# Side-chain requirements of a minibinder for a bacterial transcriptional regulator

A methionine on a helix, with a leucine to one side and glutamates to the other, is the most distinctive residue of the site studied here. The target is a transcriptional regulator from the Rhizobium/Agrobacterium group, possibly a single domain of it, and the binder is a 73-residue miniprotein. Nothing was tested at the bench: all structures and effects on binding are computed.

Target sequence: MEADKQTVLLAEDDALVQMTLEEIMGDAGFNFVMVVTGQQAVDALEREPERFCALVTDIRMPGKLTGWDAAHRARELKPSLPVIYMTGDSAQEWRAHGVPDSVLLQKPFVPAQLVTALATLLNEAQTHMIHDPT

Starting binder: QRPPVRYAFAGEGFSRREKREFLRVLEKLRNDVDLEAAVLFATGKVRARVRLPDGVLVTVKYRFADLLEEYLN

Predicted structure:
Amino acid sequence: MEADKQTVLLAEDDALVQMTLEEIMGDAGFNFVMVVTGQQAVDALEREPERFCALVTDIRMPGKLTGWDAAHRARELKPSLPVIYMTGDSAQEWRAHGVPDSVLLQKPFVPAQLVTALATLLNEAQTHMIHDPT
Amino acid sequence: QRPPVRYAFAGEGFSRREKREFLRVLEKLRNDVDLEAAVLFATGKVRARVRLPDGVLVTVKYRFADLLEEYLN
Repeated sequence: MEADKQTVLLAEDDALVQMTLEEIMGDAGFNFVMVVTGQQAVDALEREPERFCALVTDIRMPGKLTGWDAAHRARELKPSLPVIYMTGDSAQEWRAHGVPDSVLLQKPFVPAQLVTALATLLNEAQTHMIHDPT
Repeated sequence: QRPPVRYAFAGEGFSRREKREFLRVLEKLRNDVDLEAAVLFATGKVRARVRLPDGVLVTVKYRFADLLEEYLN
């Protein structure tokens, strides 16, 4: 059933990266919502805070809000939400502004890098939920 | 005198020949559709952002093998 698929929030304004992300999500078996600004990402998170299993966001997008802003809001709403940032720059800004336990992907990245990061973060989040002891 | 089509290769292991063939395909494809951008995936899939006559942008799905046959073979 489609209800079994997890939904990833994708925030990216570049058409080439959007098409790459959408293909990766389909191949990996995720539903997704694509937004193109930080404000749209925040709006989606606020409207449906339990809908998304992860946020994958570019740092710089059109408008006032950045991927930093979207991720911080996401963690206010869901403190353990997996966050993956995408950047064309160095990791220095991520060390200063990234939410705890997030992952940075430097563009250009290969699809396997995103799938691996997402799988790792989702497994870590699920590990804190439970293992049935009985 | 058209600007180059934006493109990318998603994945690893693309040969020089594959890259060249993809670019040749895009130059021919843009004669048939209003092509804004395209990505070739290592799986052999192609996704293209195409502008329709009404100005709406859509993503069109191709297989690289089909494009090669249509435009280069």

The binder lays its β-sheet across the target's L16 and M19, with basic side chains reaching toward the acidic D14, E23 and D27. Each candidate is made from, and compared with, the parent sequence, meaning the best design up to that point. Changed residues always belong to the binder.

## 1. K19->E, K45->R and E70->R

K19 and E70, in the binder's first and second helices, have no steady contact with the target. K45, on strand 3, forms salt bridges with the target's E23 and D27.

The modelled interface improves, and this candidate becomes the parent sequence. R45 keeps those bridges and also packs against E23, while the helical positions stay clear. Elsewhere, binder R47 gains packing on the target's E22 and E23 and a bridge to E22, and binder A37 loses contact with L16. Arginine's broad guanidinium group may suit this acidic patch, although no single change can be credited.

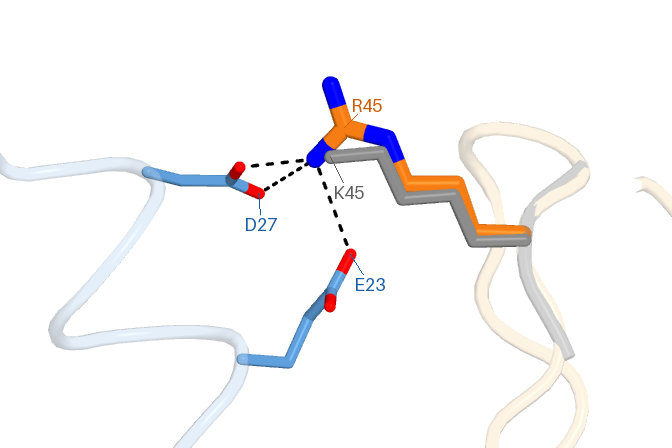
K45->R beside target E23 and D27, with the old side chain gray, the new one orange and target residues blue. Only one of the repeated predictions is pictured each time, with dashes for its possible hydrogen bonds; the text follows the consensus of the predictions, so the two can differ.

## 2. G11->I and R45->K

G11, in the loop after strand 1, only grazes the target's V110 and P111. R45 lies against target E23 and pairs with both E23 and D27.

The pair is predicted to impair binding severely, and the model finds no reliable placement for the binder. Since the starting design accommodates lysine at 45, suspicion falls on the bulk added at 11.

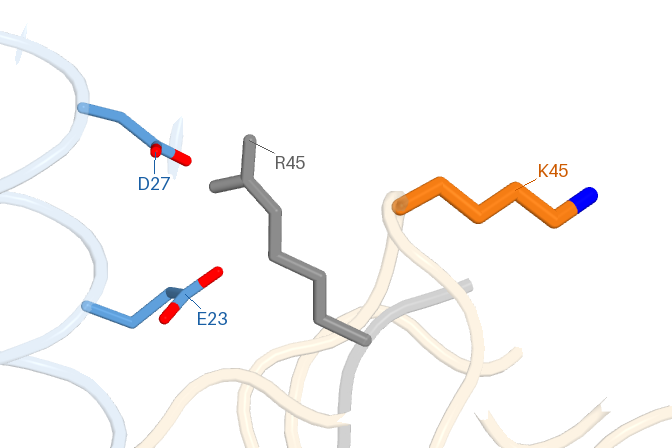
R45->K near target E23 and D27, with the candidate laid onto the parent's pose.

## 3. Y71->F

This change removes a hydroxyl from Y71, a residue of helix 2 with no lasting target contact.

Predicted affinity is higher, and F71 is carried forward. The phenylalanine also stays off the target, so the contacts do not explain the gain.

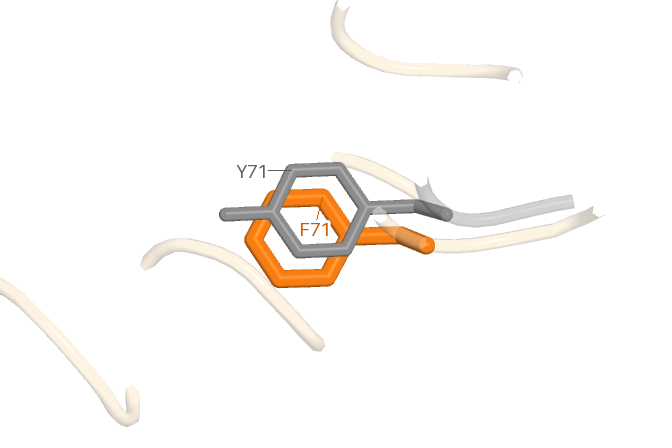
Y71->F, with no target residue close enough to draw.

## 4. E12->V and A38->K

The loop residue E12 rests on the target's V110, and A38, on strand 2, brushes the target's L16 and M19.

The modelled interface deteriorates sharply, leaving no dependable pose. A branched valine could reshape the loop, or a long, charged lysine could disturb the sheet near the target's nonpolar patch. This candidate cannot separate the two.

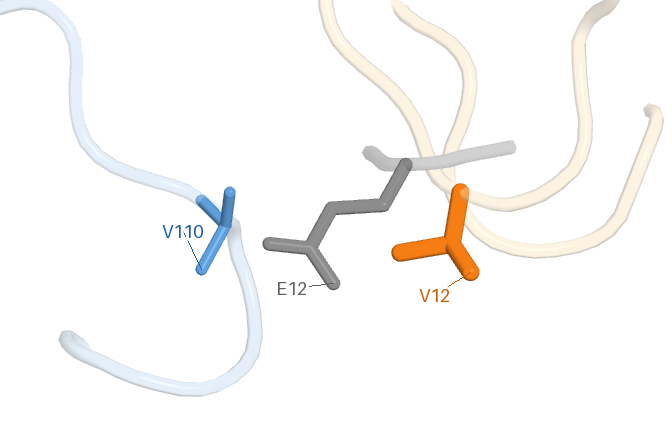
E12->V near target V110, superimposed on the parent's pose.

## 5. A42->P

A42 occupies the loop between strands 2 and 3 and does not consistently touch the target.

Proline here is predicted to diminish binding. It makes no steady contact either, so the cause is unclear, though its rigid ring might strain the turn.

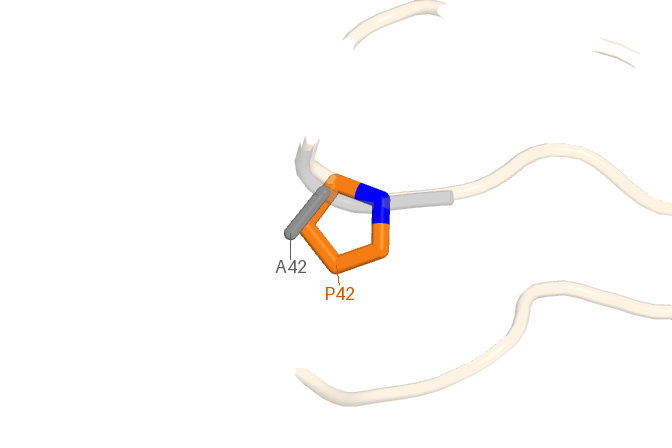
A42->P, with no target residue within drawing distance.

## 6. Y7->M

Y7 lies on strand 1, in only glancing contact with the target's L16.

Predicted affinity is much lower. M7 still grazes L16, but binder R47 loses its packing and salt bridge with target E22. The aromatic ring may support the sheet in a way that flexible methionine cannot.

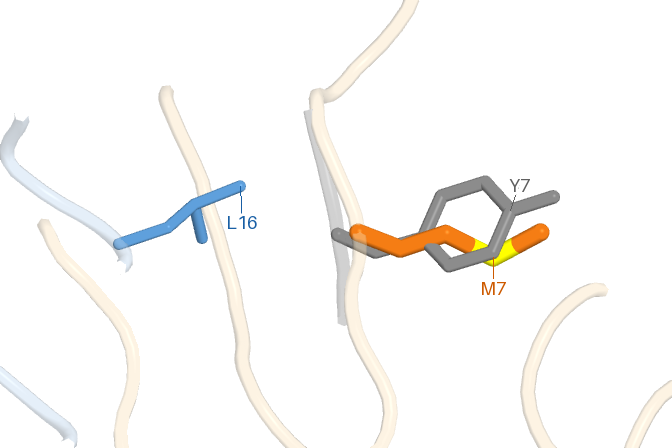
Y7->M beside target L16.

## 7. R45->I

Isoleucine replaces the strand 3 arginine that packs on the target's E23 and bridges to E23 and D27.

The change is predicted to impair binding greatly. I45 scarcely reaches E23, and a new bridge from binder K61 to that glutamate does not compensate. A short, uncharged side chain seems poorly matched to these carboxylates.

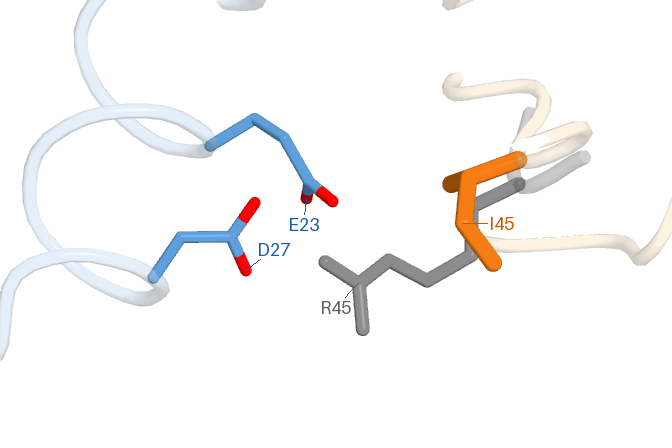
R45->I beside target E23 and D27.

## 8. N31->D, A37->S and R49->M

N31, in helix 1, has no steady target contact. A37, on strand 2, is back against the target's L16 in the current parent sequence. R49, on strand 3, hydrogen-bonds to target Q18 and lies on M19.

Predicted affinity falls steeply, and no convincing complex emerges. Methionine cannot replace arginine as a hydrogen-bond donor, and serine brings a hydroxyl to a nonpolar contact. Either could contribute, and an effect of D31 cannot be excluded.

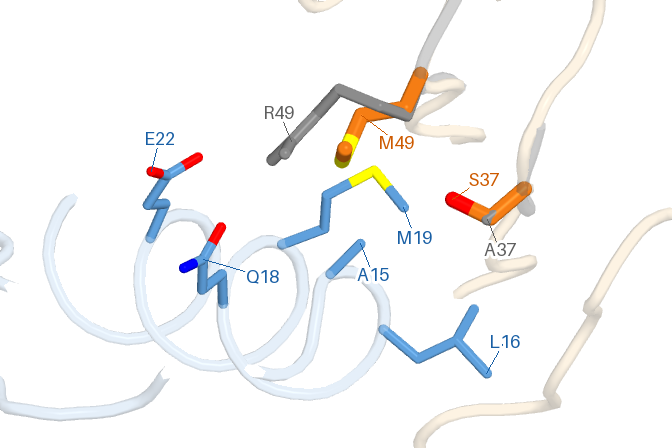
R49->M and A37->S laid onto the parent's pose, near target A15, L16, Q18, M19 and E22.

## 9. R47->V

From the middle of strand 3, R47 packs on the target's M19, E22 and E23 and forms salt bridges with both glutamates.

With valine, the modelled interface deteriorates badly. V47 touches only E23, and binder T59 comes away from M19. Binder A37 now meets M19 and binder K61 pairs with E23, but these contacts apparently cannot replace arginine's reach and charge.

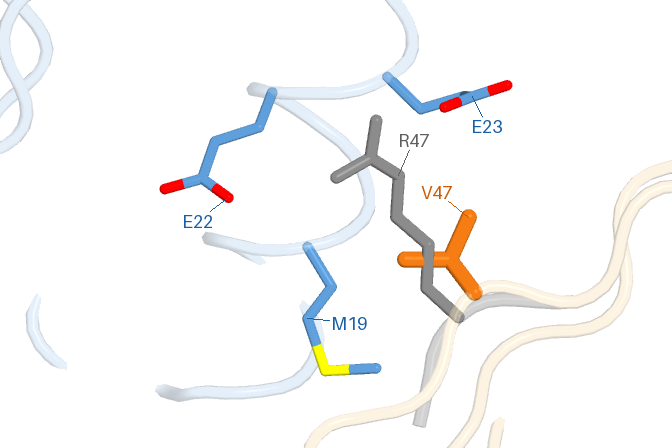
R47->V facing target M19, E22 and E23.

## 10. L23->P and L52->R

Neither the binder's L23, in helix 1, nor its L52, on strand 3, makes steady contact with the target.

Together the changes are predicted to boost binding, and both enter the parent sequence. The new residues also stay off the target, leaving the gain unexplained by contacts. Proline usually disrupts helices, so this joint result offers no general rule.

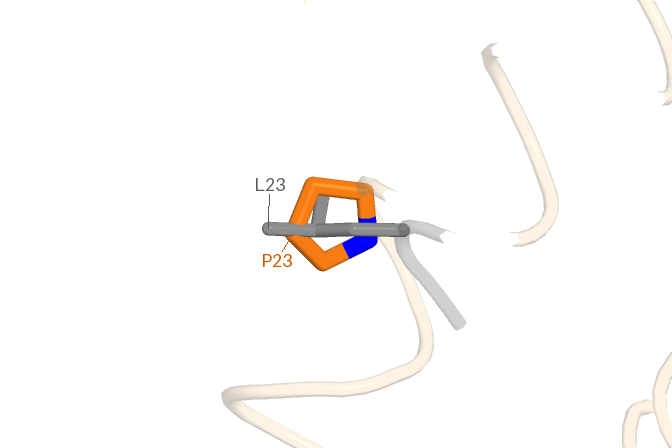
Binder L23->P, with no target residue near enough to show.

## 11. Y7->F, A8->N and V39->T

On strand 1, Y7 grazes the target's L16 and A8 packs against it. V39, on strand 2, covers both L16 and M19 of the target.

Predicted affinity is far lower, and the binder's position becomes uncertain. Asparagine and threonine would put polar groups against a hydrophobic surface, where they are costly to bury. That is a plausible cause, but none of the changes is tested alone.

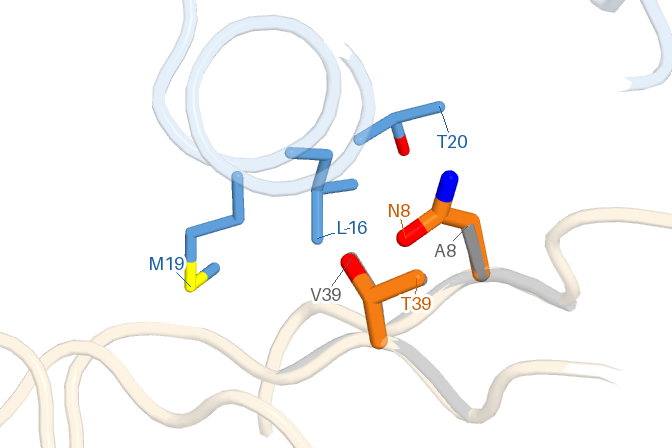
A8->N and V39->T superimposed on the parent's pose, near target L16, M19 and T20.

## 12. R6->H

R6, on strand 1, forms a salt bridge with the target's D14 and packs along L16.

The modelled interface deteriorates. H6 loses the bridge and makes only marginal contact with L16, which binder A37 also leaves. Histidine, shorter and mostly neutral, probably lacks both the reach and the charge for this position.

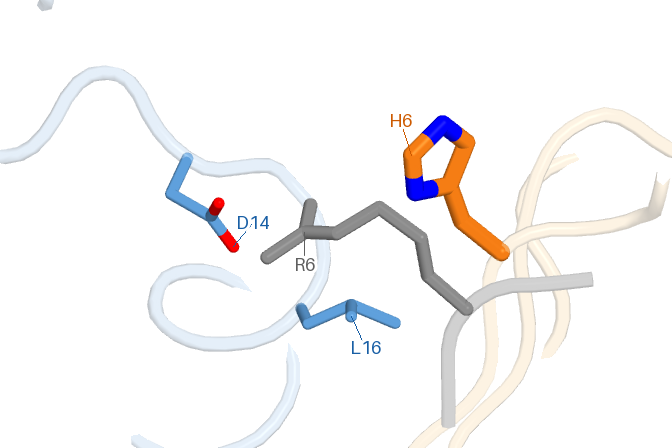
R6->H beside target D14 and L16.

## 13. T59->Y

T59, a small residue on strand 4, packs against the target's M19.

Tyrosine is predicted to diminish binding substantially. It keeps M19 and extends to target E22, while binder R47 loses its packing on that glutamate. The ring may crowd the arginine, so that an added contact comes at the expense of a more useful one.

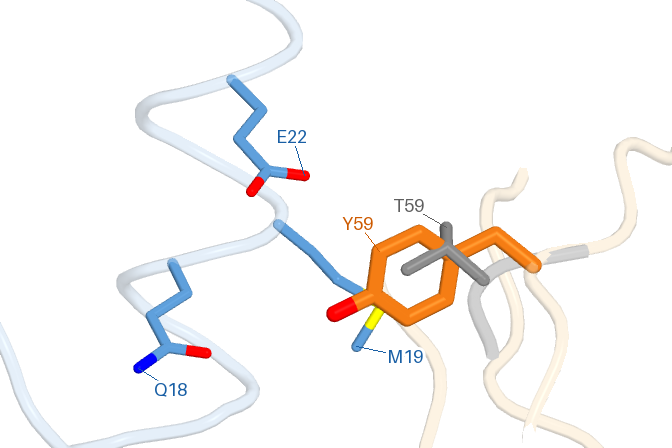
T59->Y near target Q18, M19 and E22.

## 14. R45->M

In the current parent sequence, R45 engages the target only through a salt bridge to E23.

Predicted affinity is lower with methionine, which just skims E23. It offers much of arginine's length without the charge. As isoleucine also loses the ion pairing, the missing charge is the likeliest common cause.

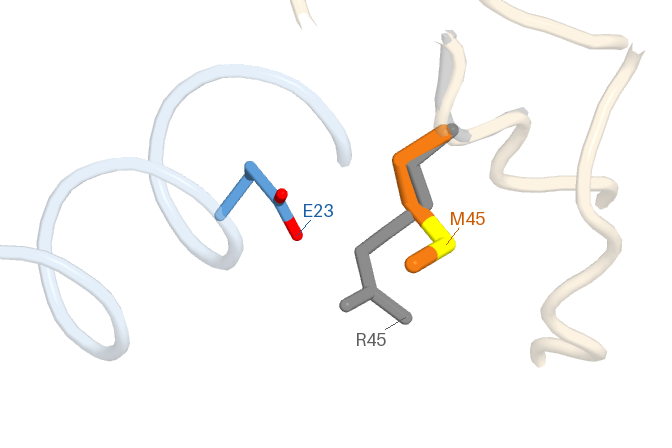
R45->M beside target E23.

## 15. R6->F, A37->K and R45->N

R6 pairs with the target's D14 and shares L16 with binder A37. At the other end of the site, R45 pairs with target E23.

This combination is predicted to impair binding heavily, and the model cannot settle on a pose. Phenylalanine and asparagine remove the charges facing D14 and E23, while lysine adds bulk and charge beside the leucine. The individual costs are unresolved.

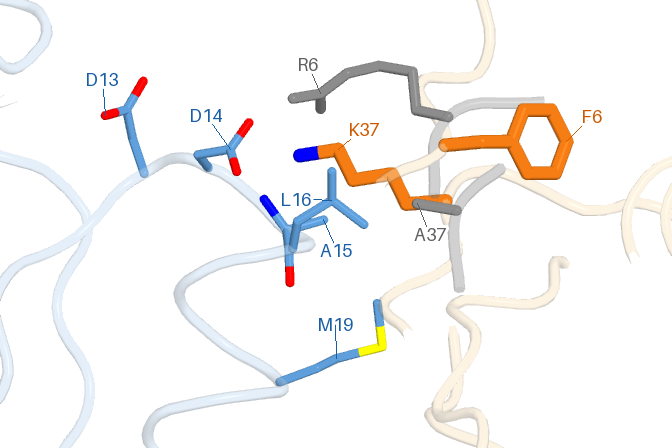
A37->K and R6->F laid onto the parent's pose, near target D13, D14, A15, L16 and M19.

## 16. R6->K and R47->K

Both changes preserve positive charge. R6 contacts the target's D14 and L16, while R47 lies over its M19 and bridges to E22 and E23.

The candidate is predicted to diminish binding. K6 retains the arginine's contacts, whereas K47 keeps M19 and E23 but loses E22. This points to position 47, without isolating it: lysine's compact ammonium group may be less able to span neighboring carboxylates.

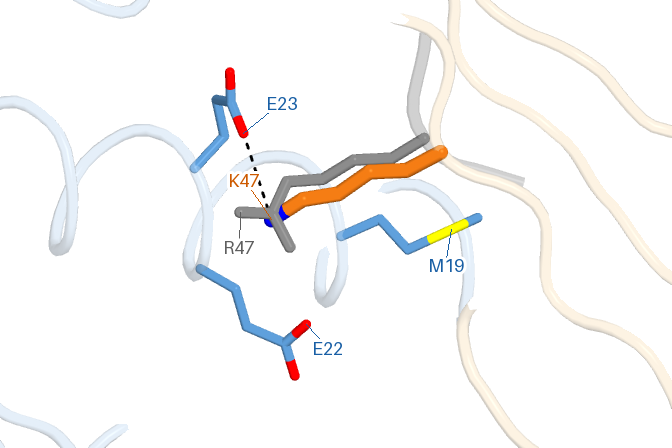
R47->K facing target M19, E22 and E23.

## 17. F41->L and R49->K

F41, on strand 2, packs on the target's T20 and E23. R49 hydrogen-bonds to target Q18, rests on M19 and, in this parent sequence, also bridges to E22.

The modelled interface deteriorates drastically, with no trustworthy binding position. Although both changes look conservative, leucine lacks the ring's flat surface and lysine has less hydrogen-bonding capacity than arginine. Either or both could be responsible.

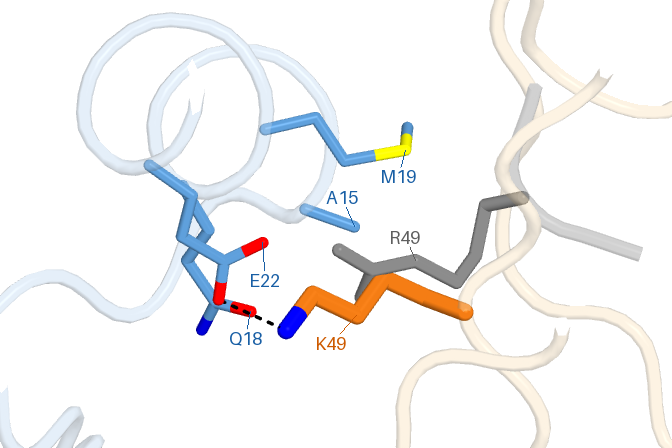
R49->K superimposed on the parent's pose, near target A15, Q18, M19 and E22.

## 18. G11->I

The loop glycine, which lightly touches the target's V110 and P111, is now changed on its own.

Predicted affinity drops a long way. I11 packs on target P108, F109 and V110, but binder E12 loses V110. The loop probably needs glycine's small size or backbone freedom more than extra hydrophobic contact. This change may also account for the loss in candidate 2.

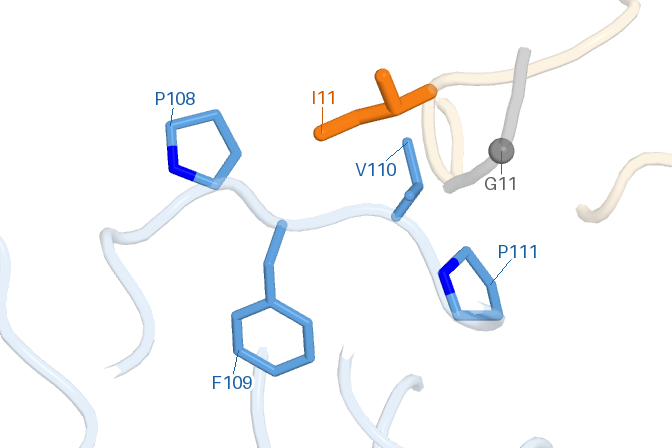
G11->I beside target P108, F109, V110 and P111.

## 19. R47->L

Leucine replaces the arginine that covers the target's M19 and pairs with E22 and E23.

The change is predicted to impair binding severely. L47 still packs on M19 and E23, but loses E22 and all ion pairing. Taken with valine and lysine, this suggests that covering the methionine is insufficient without a charged group that reaches both glutamates.

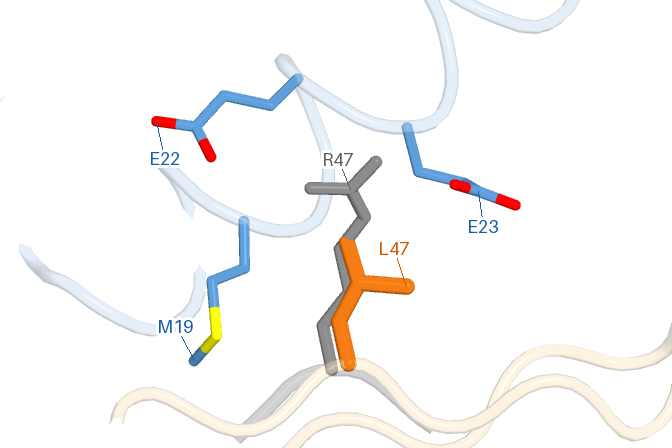
R47->L facing target M19, E22 and E23.

## The resulting design and what the target asks of it

The best design is candidate 10, which carries K19->E, L23->P, K45->R, L52->R, E70->R and Y71->F. Its interface is modelled with confidence, and its predicted affinity is far higher than that of the starting binder. Of these changes, only K45->R is in steady contact with the target.

Final binder: QRPPVRYAFAGEGFSRREEREFPRVLEKLRNDVDLEAAVLFATGRVRARVRRPDGVLVTVKYRFADLLERFLN

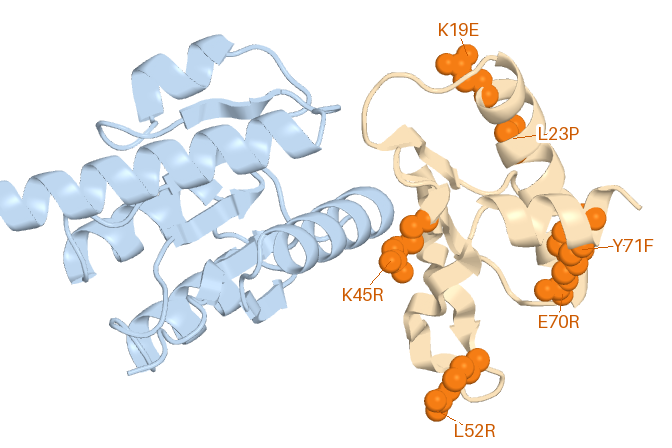
The final complex, with the target pale blue, the binder pale orange and side chains that differ from the start as orange spheres.

The predictions favor a compact, largely nonpolar center bordered by long, positively charged side chains. Binder A8, A37 and V39 cover the target's L16, with V39 and the small T59 meeting M19. Binder F41 lies over target T20 and E23, while A10 and E12 rest on P111 and V110. Support for the exact residues at 8, 12, 37, 39, 41 and 49 comes only from combined changes, and position 10 is untested.

At the border, the models prefer arginine at binder position 47, where it covers the target's M19 and pairs with E22 and E23. They also favor positive charge at 45 for E23 and at 6 for D14, and retain R49 for Q18, M19 and E22.

The predictions argue against neutralizing these basic positions, adding bulk at 11 or 59, replacing Y7 with methionine, or placing proline at 42. More tentatively, they disfavor polar groups over the target's L16 and M19.